# Side-chain swaps in a minibinder against HspQ

A phenylalanine, set between a tyrosine and an asparagine in a loop, marks the binding site on heat shock protein HspQ from a Pelagibacteraceae bacterium. A 68-residue minibinder meets this site mainly through its fourth helix. Everything said here about structure and binding comes from computed predictions, not measurements.

Target sequence: MNEKQAKFSIGDIVKHKYFNFRGVIYDVDFEFNNSEEWYRSIPKDVRPRKDQPFYHLLAENNEITYEAYVSEQNLITDNSGEPVQHPLIKEVFSKKKGSVYYKRSN

Starting binder: QMKLFISFEEFKKLTDEERVEKGRKLVEKGKIPSSTFERFEDRFKNAGKYTDSELESAFSYVMAKAFG

The two are predicted to dock like this:
Amino acid sequence: MNEKQAKFSIGDIVKHKYFNFRGVIYDVDFEFNNSEEWYRSIPKDVRPRKDQPFYHLLAENNEITYEAYVSEQNLITDNSGEPVQHPLIKEVFSKKKGSVYYKRSN
Amino acid sequence: QMKLFISFEEFKKLTDEERVEKGRKLVEKGKIPSSTFERFEDRFKNAGKYTDSELESAFSYVMAKAFG
């Protein structure tokens, strides 16, 4: 079976390569799946390829929490062990073990 | 033409007017909703009132919305 491989999984904590924010992955698009208008507005020299995974994050920076949609090429693993303080984490995940969150079984 | 994808260090070196113009261009080009820029507009417009941490928070939020 020939399936696309995603570098990260639901529950992983990741951080952005260029900007100071991080988050927990709660969903994965194995190819770009957002508005064409938003995509085309990114300057060509920094525009991610569509044929890679894009991740939905419950994100935080040093002050606030929000949702972010980030290409795989712009993410790295966050190995800090620190919990993410997004209020929706408790609705999506049941527990954290090390640097990984686990989805609710039901 | 003003460069929109910049580092935080470059953002800090801008004048207050340049930061506001950059935020307005992101809205104008459809990269972020106006509400995204308006949320932190004062930090762009009056950076001297804020710590580096507060400036970086606003910057990273706006850039996350604009570029992924």

Each candidate carries one or more swaps in the binder and is compared with the incumbent, the best design so far, from which it is made.

## Arg43Trp + Phe67Trp + Gly68Tyr

Arg43 forms a salt bridge with target Glu63, Phe67 rests against target Ile42 and Pro43, and the Gly68 backbone hydrogen-bonds to target His16 and Asn74. Are these swaps deleterious to binding?

Yes, severely so in the prediction, which finds no reliable binding arrangement. Lost charge pairing or added bulk could be responsible, but no swap can be singled out.

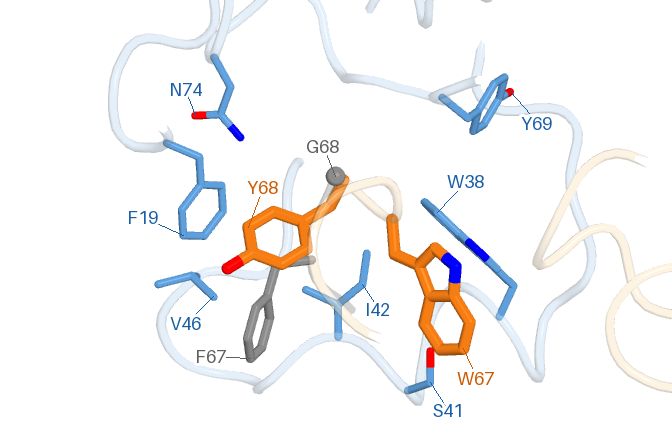
Gly68Tyr and Phe67Trp near target Trp38, Ile42 and Tyr69, with old side chains gray, new ones orange and target residues blue. The close-ups each come from a single predicted structure, whose polar contacts are dashed; the text goes by what most predictions agree on, which may be fewer bonds.

## Gly68Asn

Gly68, the binder's last residue, reaches target His16 and Asn74 through backbone alone. Would asparagine leave the binder binding any differently?

Yes, it is predicted to bind far more strongly, and becomes the incumbent. Asn68 touches target Phe54 and hydrogen-bonds to the Tyr69 backbone, while its own backbone bonds to target Ser71 and Asn74. Binder Lys31 and Ala64 gain contact with target Trp38 and Tyr66, respectively, though binder Lys65 loses its bond to Trp38. The small amide probably fastens the chain end to the target's strand.

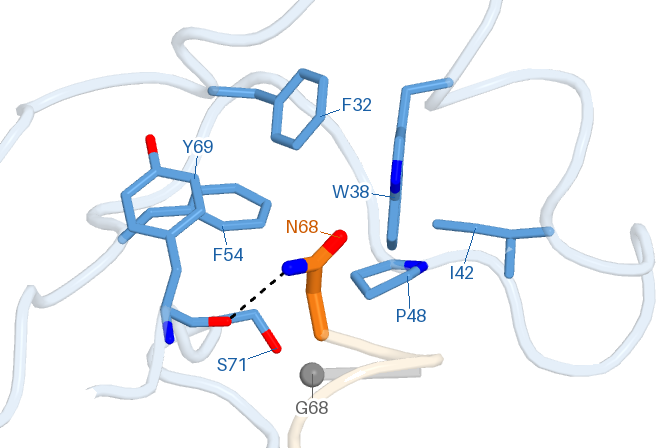
Gly68Asn amid target Trp38, Phe54, Tyr69 and Ser71.

## Ser53Glu + Glu54Arg + Lys65Gln

In helix 4, Ser53 hydrogen-bonds to target Asn62, Glu54 grazes target Glu63, and Lys65 bonds to the backbone of target Glu67. Does this trio improve or worsen binding?

Neither; it looks neutral in the prediction, and the incumbent stays. Arg54 gains a salt bridge to target Glu63 and Gln65 keeps the backbone bond. However, Glu53 merely leans on target Asn62, and binder Ser57 loses a bond to target Asn61. Gains and losses may cancel.

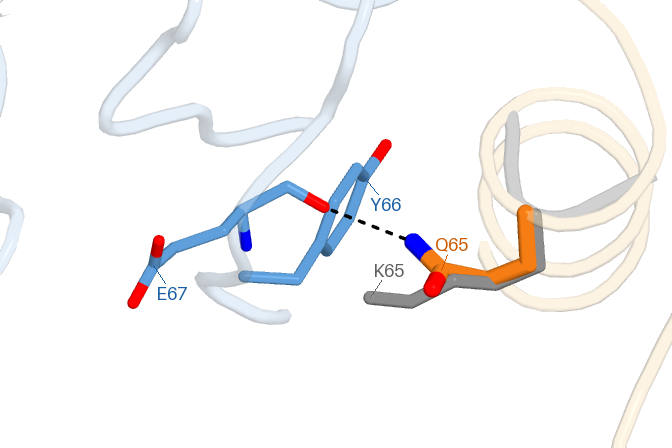
Lys65Gln beside target Tyr66 and Glu67.

## Met63Ala

Met63, in helix 4, lies against target Phe19. What does alanine here mean for target engagement?

Weaker engagement is predicted. Ala63 still touches target Phe19, and binder Phe67 now does too, but a methyl group presumably covers the ring less well than methionine's long side chain.

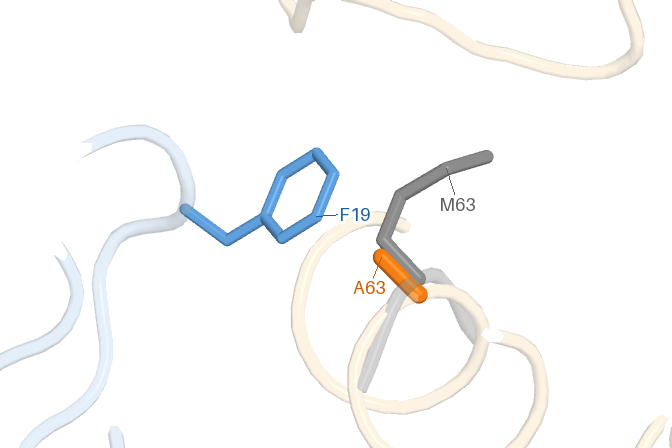
Met63Ala next to target Phe19.

## Lys65Gln

Lys65 donates a hydrogen bond to the backbone of target Glu67. Is the variant with glutamine alone worse at binding than the incumbent?

No, they are predicted to be comparable, so lysine stays. Gln65 makes the same bond, suggesting that a neutral donor serves as well as a charged one.

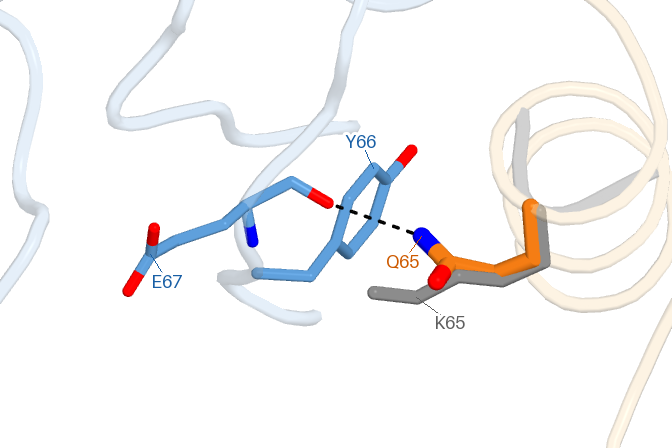
Lys65Gln with target Tyr66 and Glu67.

## Ser53Asn

Ser53 bonds to target Asn62 through both side chain and backbone. Is asparagine deleterious here?

No, it is predicted to be neutral and is not kept. Only the backbone bond survives, so the serine hydroxyl seems to add little.

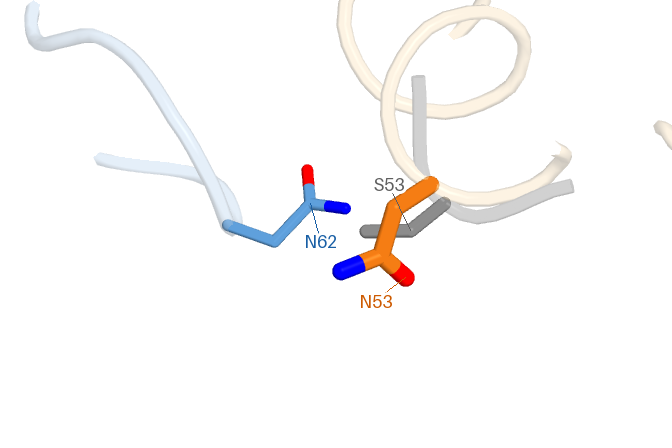
Ser53Asn beside target Asn62.

## Ser53Leu

Would trading Ser53, with its two bonds to target Asn62, for nonpolar leucine change binding?

No, essentially no difference is predicted, and serine remains. Leu53 keeps the backbone bond and rests against Asn62, while binder Glu56 gains a bond to target Asn20. Polarity appears optional here.

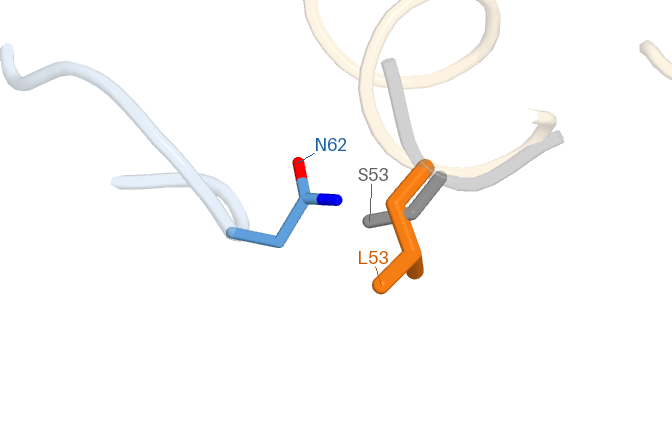
Ser53Leu beside target Asn62.

## Phe40Ile

Phe40 extends from helix 3 to target Ile64. Can you tell whether isoleucine improves or worsens binding?

It worsens predicted binding. Ile40 has no consistent target contact, and binder Ser60 loses its bond to target Asn61. Although hydrophobic, isoleucine is probably too short to span the gap.

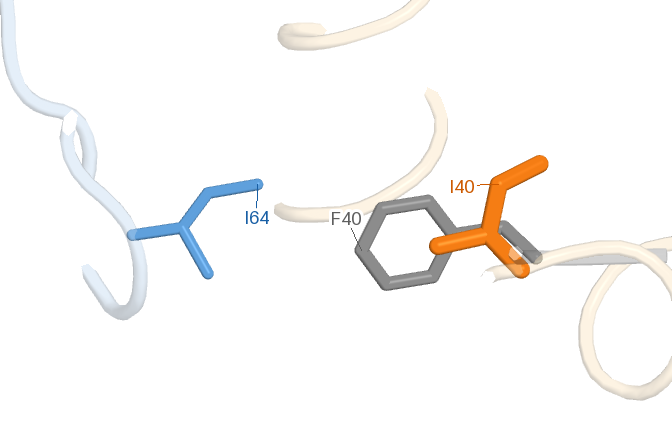
Phe40Ile near target Ile64.

## Ser53Thr

Threonine adds a methyl group to Ser53, the hydrogen-bonding partner of target Asn62. What consequence would you predict for engagement?

Probably no change, according to the prediction, so the incumbent holds. Thr53 only brushes Asn62, which suggests that even the backbone bond is dispensable.

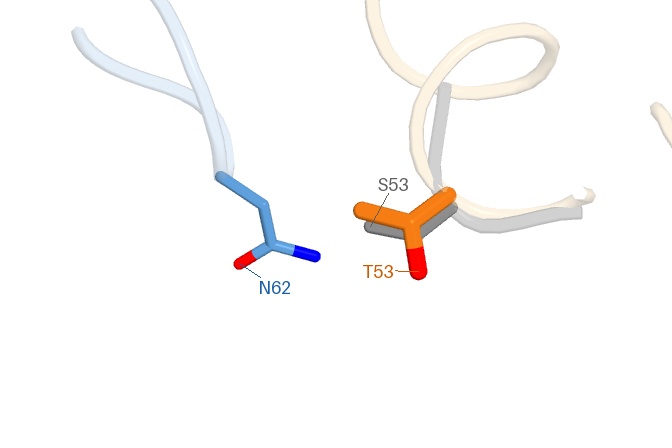
Ser53Thr beside target Asn62.

## Phe40Trp + Met63Val + Asn68Gln

Phe40 contacts target Ile64, Met63 contacts target Phe19, and Asn68 links to target Phe54, Tyr69, Ser71 and Asn74. Is this variant worse at binding than the incumbent?

Yes, it is predicted to be far worse, with no dependable placement on the target. Each swap resizes a side chain at the interface, and any of them could spoil the fit.

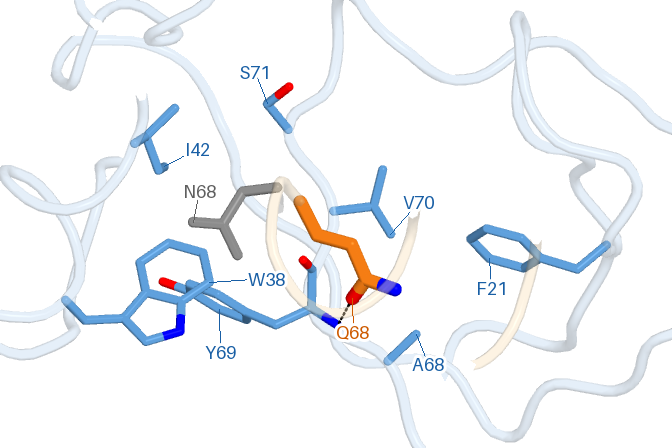
Asn68Gln among target Trp38, Tyr69, Val70 and Ser71.

## Glu56Lys

Glu56, in helix 4, lies against target Asn20. Is reversing its charge deleterious to binding?

Yes, strongly deleterious in the prediction, which yields no trustworthy complex. Positive charge may be unwelcome here, although one contact with a neutral asparagine does not explain so large an effect.

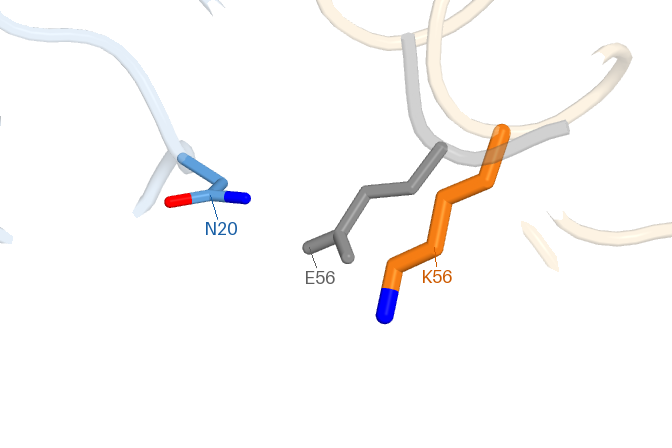
Glu56Lys next to target Asn20.

## Tyr61Phe

Binder Tyr61 nestles against target Ile64 and Tyr66. Would the binder bind any differently without this hydroxyl?

No, predicted binding is essentially the same, and tyrosine stays. Phe61 keeps both contacts, so the ring apparently does the work.

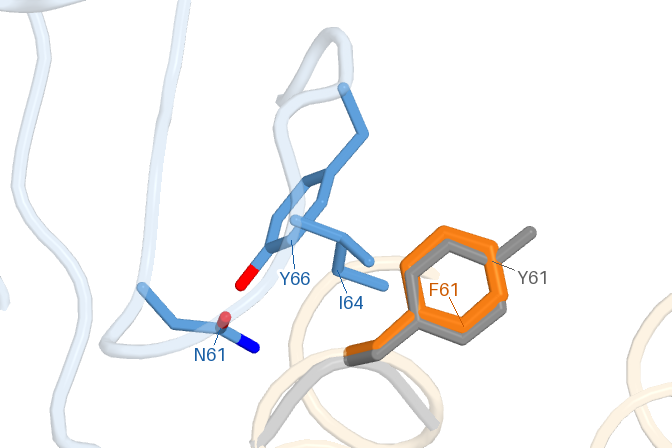
Tyr61Phe with target Asn61, Ile64 and Tyr66.

## Met63Tyr

Does replacing Met63, which covers target Phe19, with tyrosine improve or worsen binding?

It greatly worsens predicted binding. Tyr63 still meets Phe19, but binder Ala64 loses target Tyr66. Binder Lys31 loses target Trp38 and shifts its bond from the side chain of target Ser41 to the backbone. A rigid ring may displace the binder, where methionine offers more reach than alanine yet still bends to fit.

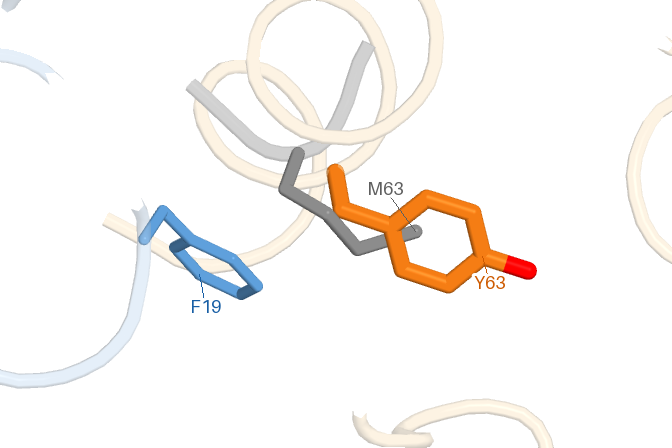
Met63Tyr next to target Phe19.

## Phe67Leu

In the incumbent, Phe67 sits against target Pro43 and Val46. What would you predict for engagement with leucine here?

Much weaker engagement is expected. Leu67 contacts target Phe19 instead, and binder Phe5 loses target Tyr18 and Phe19. The smaller side chain seems to settle elsewhere and disturb the neighboring aromatic cluster.

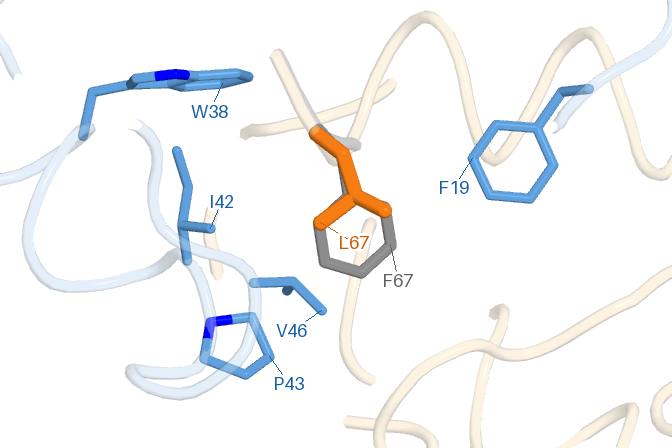
Phe67Leu among target Phe19, Ile42, Pro43 and Val46.

## Lys22Phe + Glu54Arg + Lys65Gln

Lys22, in helix 2, has no lasting target contact, Glu54 skims target Glu63, and Lys65 bonds to the target Glu67 backbone. Is this variant worse at binding than the incumbent?

No, it is predicted to be better, and becomes the new incumbent. Arg54 forms a salt bridge with target Glu63, Gln65 keeps its bond, and Phe22 stays off the target. Binder Phe67 gains target Ile42, while binder Ser57 loses bonds to target Asn61 and Glu63. Replacing like charges with opposite ones plausibly helps, but Glu54Arg + Lys65Gln was neutral alongside Ser53Glu, so the credit cannot be assigned.

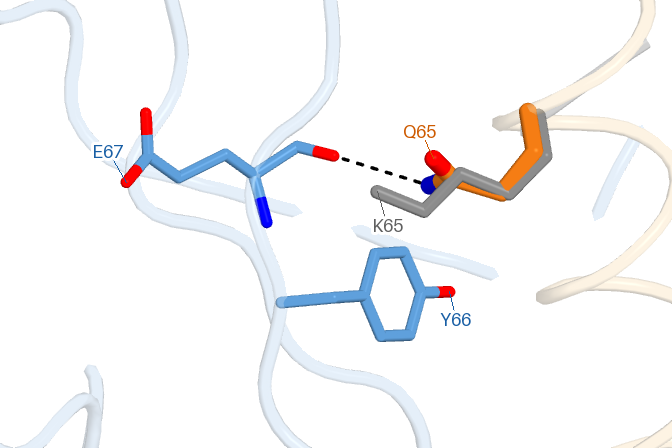
Lys65Gln near target Tyr66 and Glu67.

## Ile6Val + Lys31Leu + Glu56Asp

Ile6 grazes target Phe19, Lys31 touches target Trp38 and hydrogen-bonds to Ser41, and Glu56 rests on target Asn20. Is this combination deleterious?

No, it is predicted to be neutral and is not carried forward. Val6 still grazes Phe19, Leu31 lies against target Ser41 and Ile42, and Asp56 bonds to Asn20 while retaining the negative charge. Binder Lys29 and Ala66 gain backbone bonds to target Ser41 and Trp38, respectively, and binder Phe67 trades target Pro43 for Val46. Binder Asn68 loses bonds to target Trp38 and Tyr69. These shifts may offset one another.

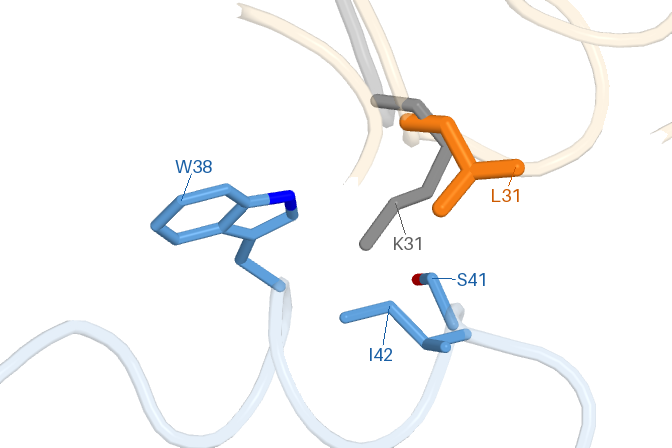
Lys31Leu with target Trp38, Ser41 and Ile42.

## Arg43Glu + Glu56Gln + Ala66Val

Arg43 pairs with target Glu63, Glu56 touches target Asn20, and Ala66 lightly meets target Trp38. Would these swaps leave the binder binding any differently?

Yes, far more weakly by prediction, with no credible bound arrangement. Glu43 could repel target Glu63, Gln56 removes a negative charge, and Val66 adds bulk, but their effects cannot be separated.

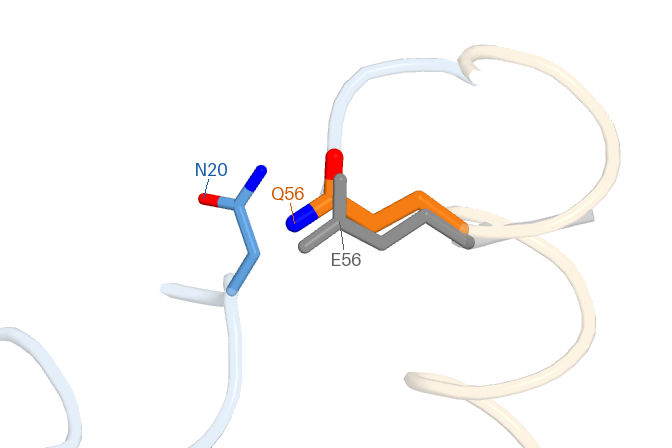
Glu56Gln near target Asn20, with the variant laid onto the earlier design's pose.

## Phe5Glu

Phe5, in a binder loop, nests among target Tyr18, Phe19 and Val46. Can you tell whether glutamate improves or worsens binding?

It sharply worsens predicted binding. Glu5 retains only Val46, and binder Phe67 loses target Ile42, although binder Ser57 regains its bonds to target Asn61 and Glu63. A carboxylate is probably a poor substitute for a ring on this nonpolar patch.

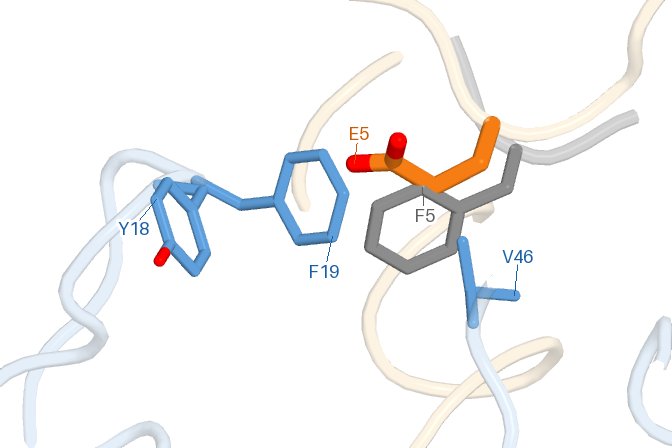
Phe5Glu among target Tyr18, Phe19 and Val46.

## The best design and what HspQ wants

The best design carries Lys22Phe + Glu54Arg + Lys65Gln + Gly68Asn. It has a confidently modelled interface and is predicted to bind far better than the starting binder.

Final binder: QMKLFISFEEFKKLTDEERVEFGRKLVEKGKIPSSTFERFEDRFKNAGKYTDSRLESAFSYVMAQAFN

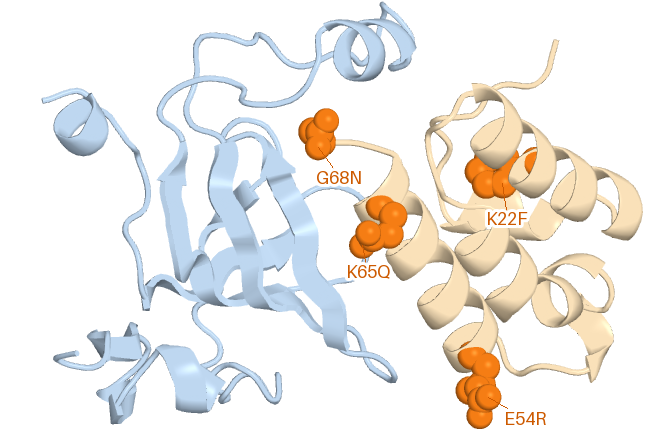
The final complex, with the target pale blue, the binder pale orange and side chains that differ from the start as orange spheres.

The predictions favor well-fitted nonpolar cover for the target's patch of Tyr18, Phe19, Ile42, Pro43 and Val46, supplied by binder Phe5, Met63 and Phe67. Near target Ile64, they prefer phenylalanine to isoleucine at binder position 40, though that contact is not a steady feature of the final model, and accept either tyrosine or phenylalanine at 61.

Among polar contacts, the clearest predicted gain comes from binder Asn68, which bonds to the target strand at Tyr69 and Ser71. The favored design also offers Arg43 and Arg54 to target Glu63, though neither is tested alone. An acidic residue appears to suit binder position 56, lysine or glutamine serves at 65, and 53 tolerates varied side chains.

The predictions argue against glutamate at binder position 5, lysine at 56, alanine or tyrosine at 63, and leucine at 67. On this target, keeping a side chain hydrophobic seems insufficient unless its size and shape also fit.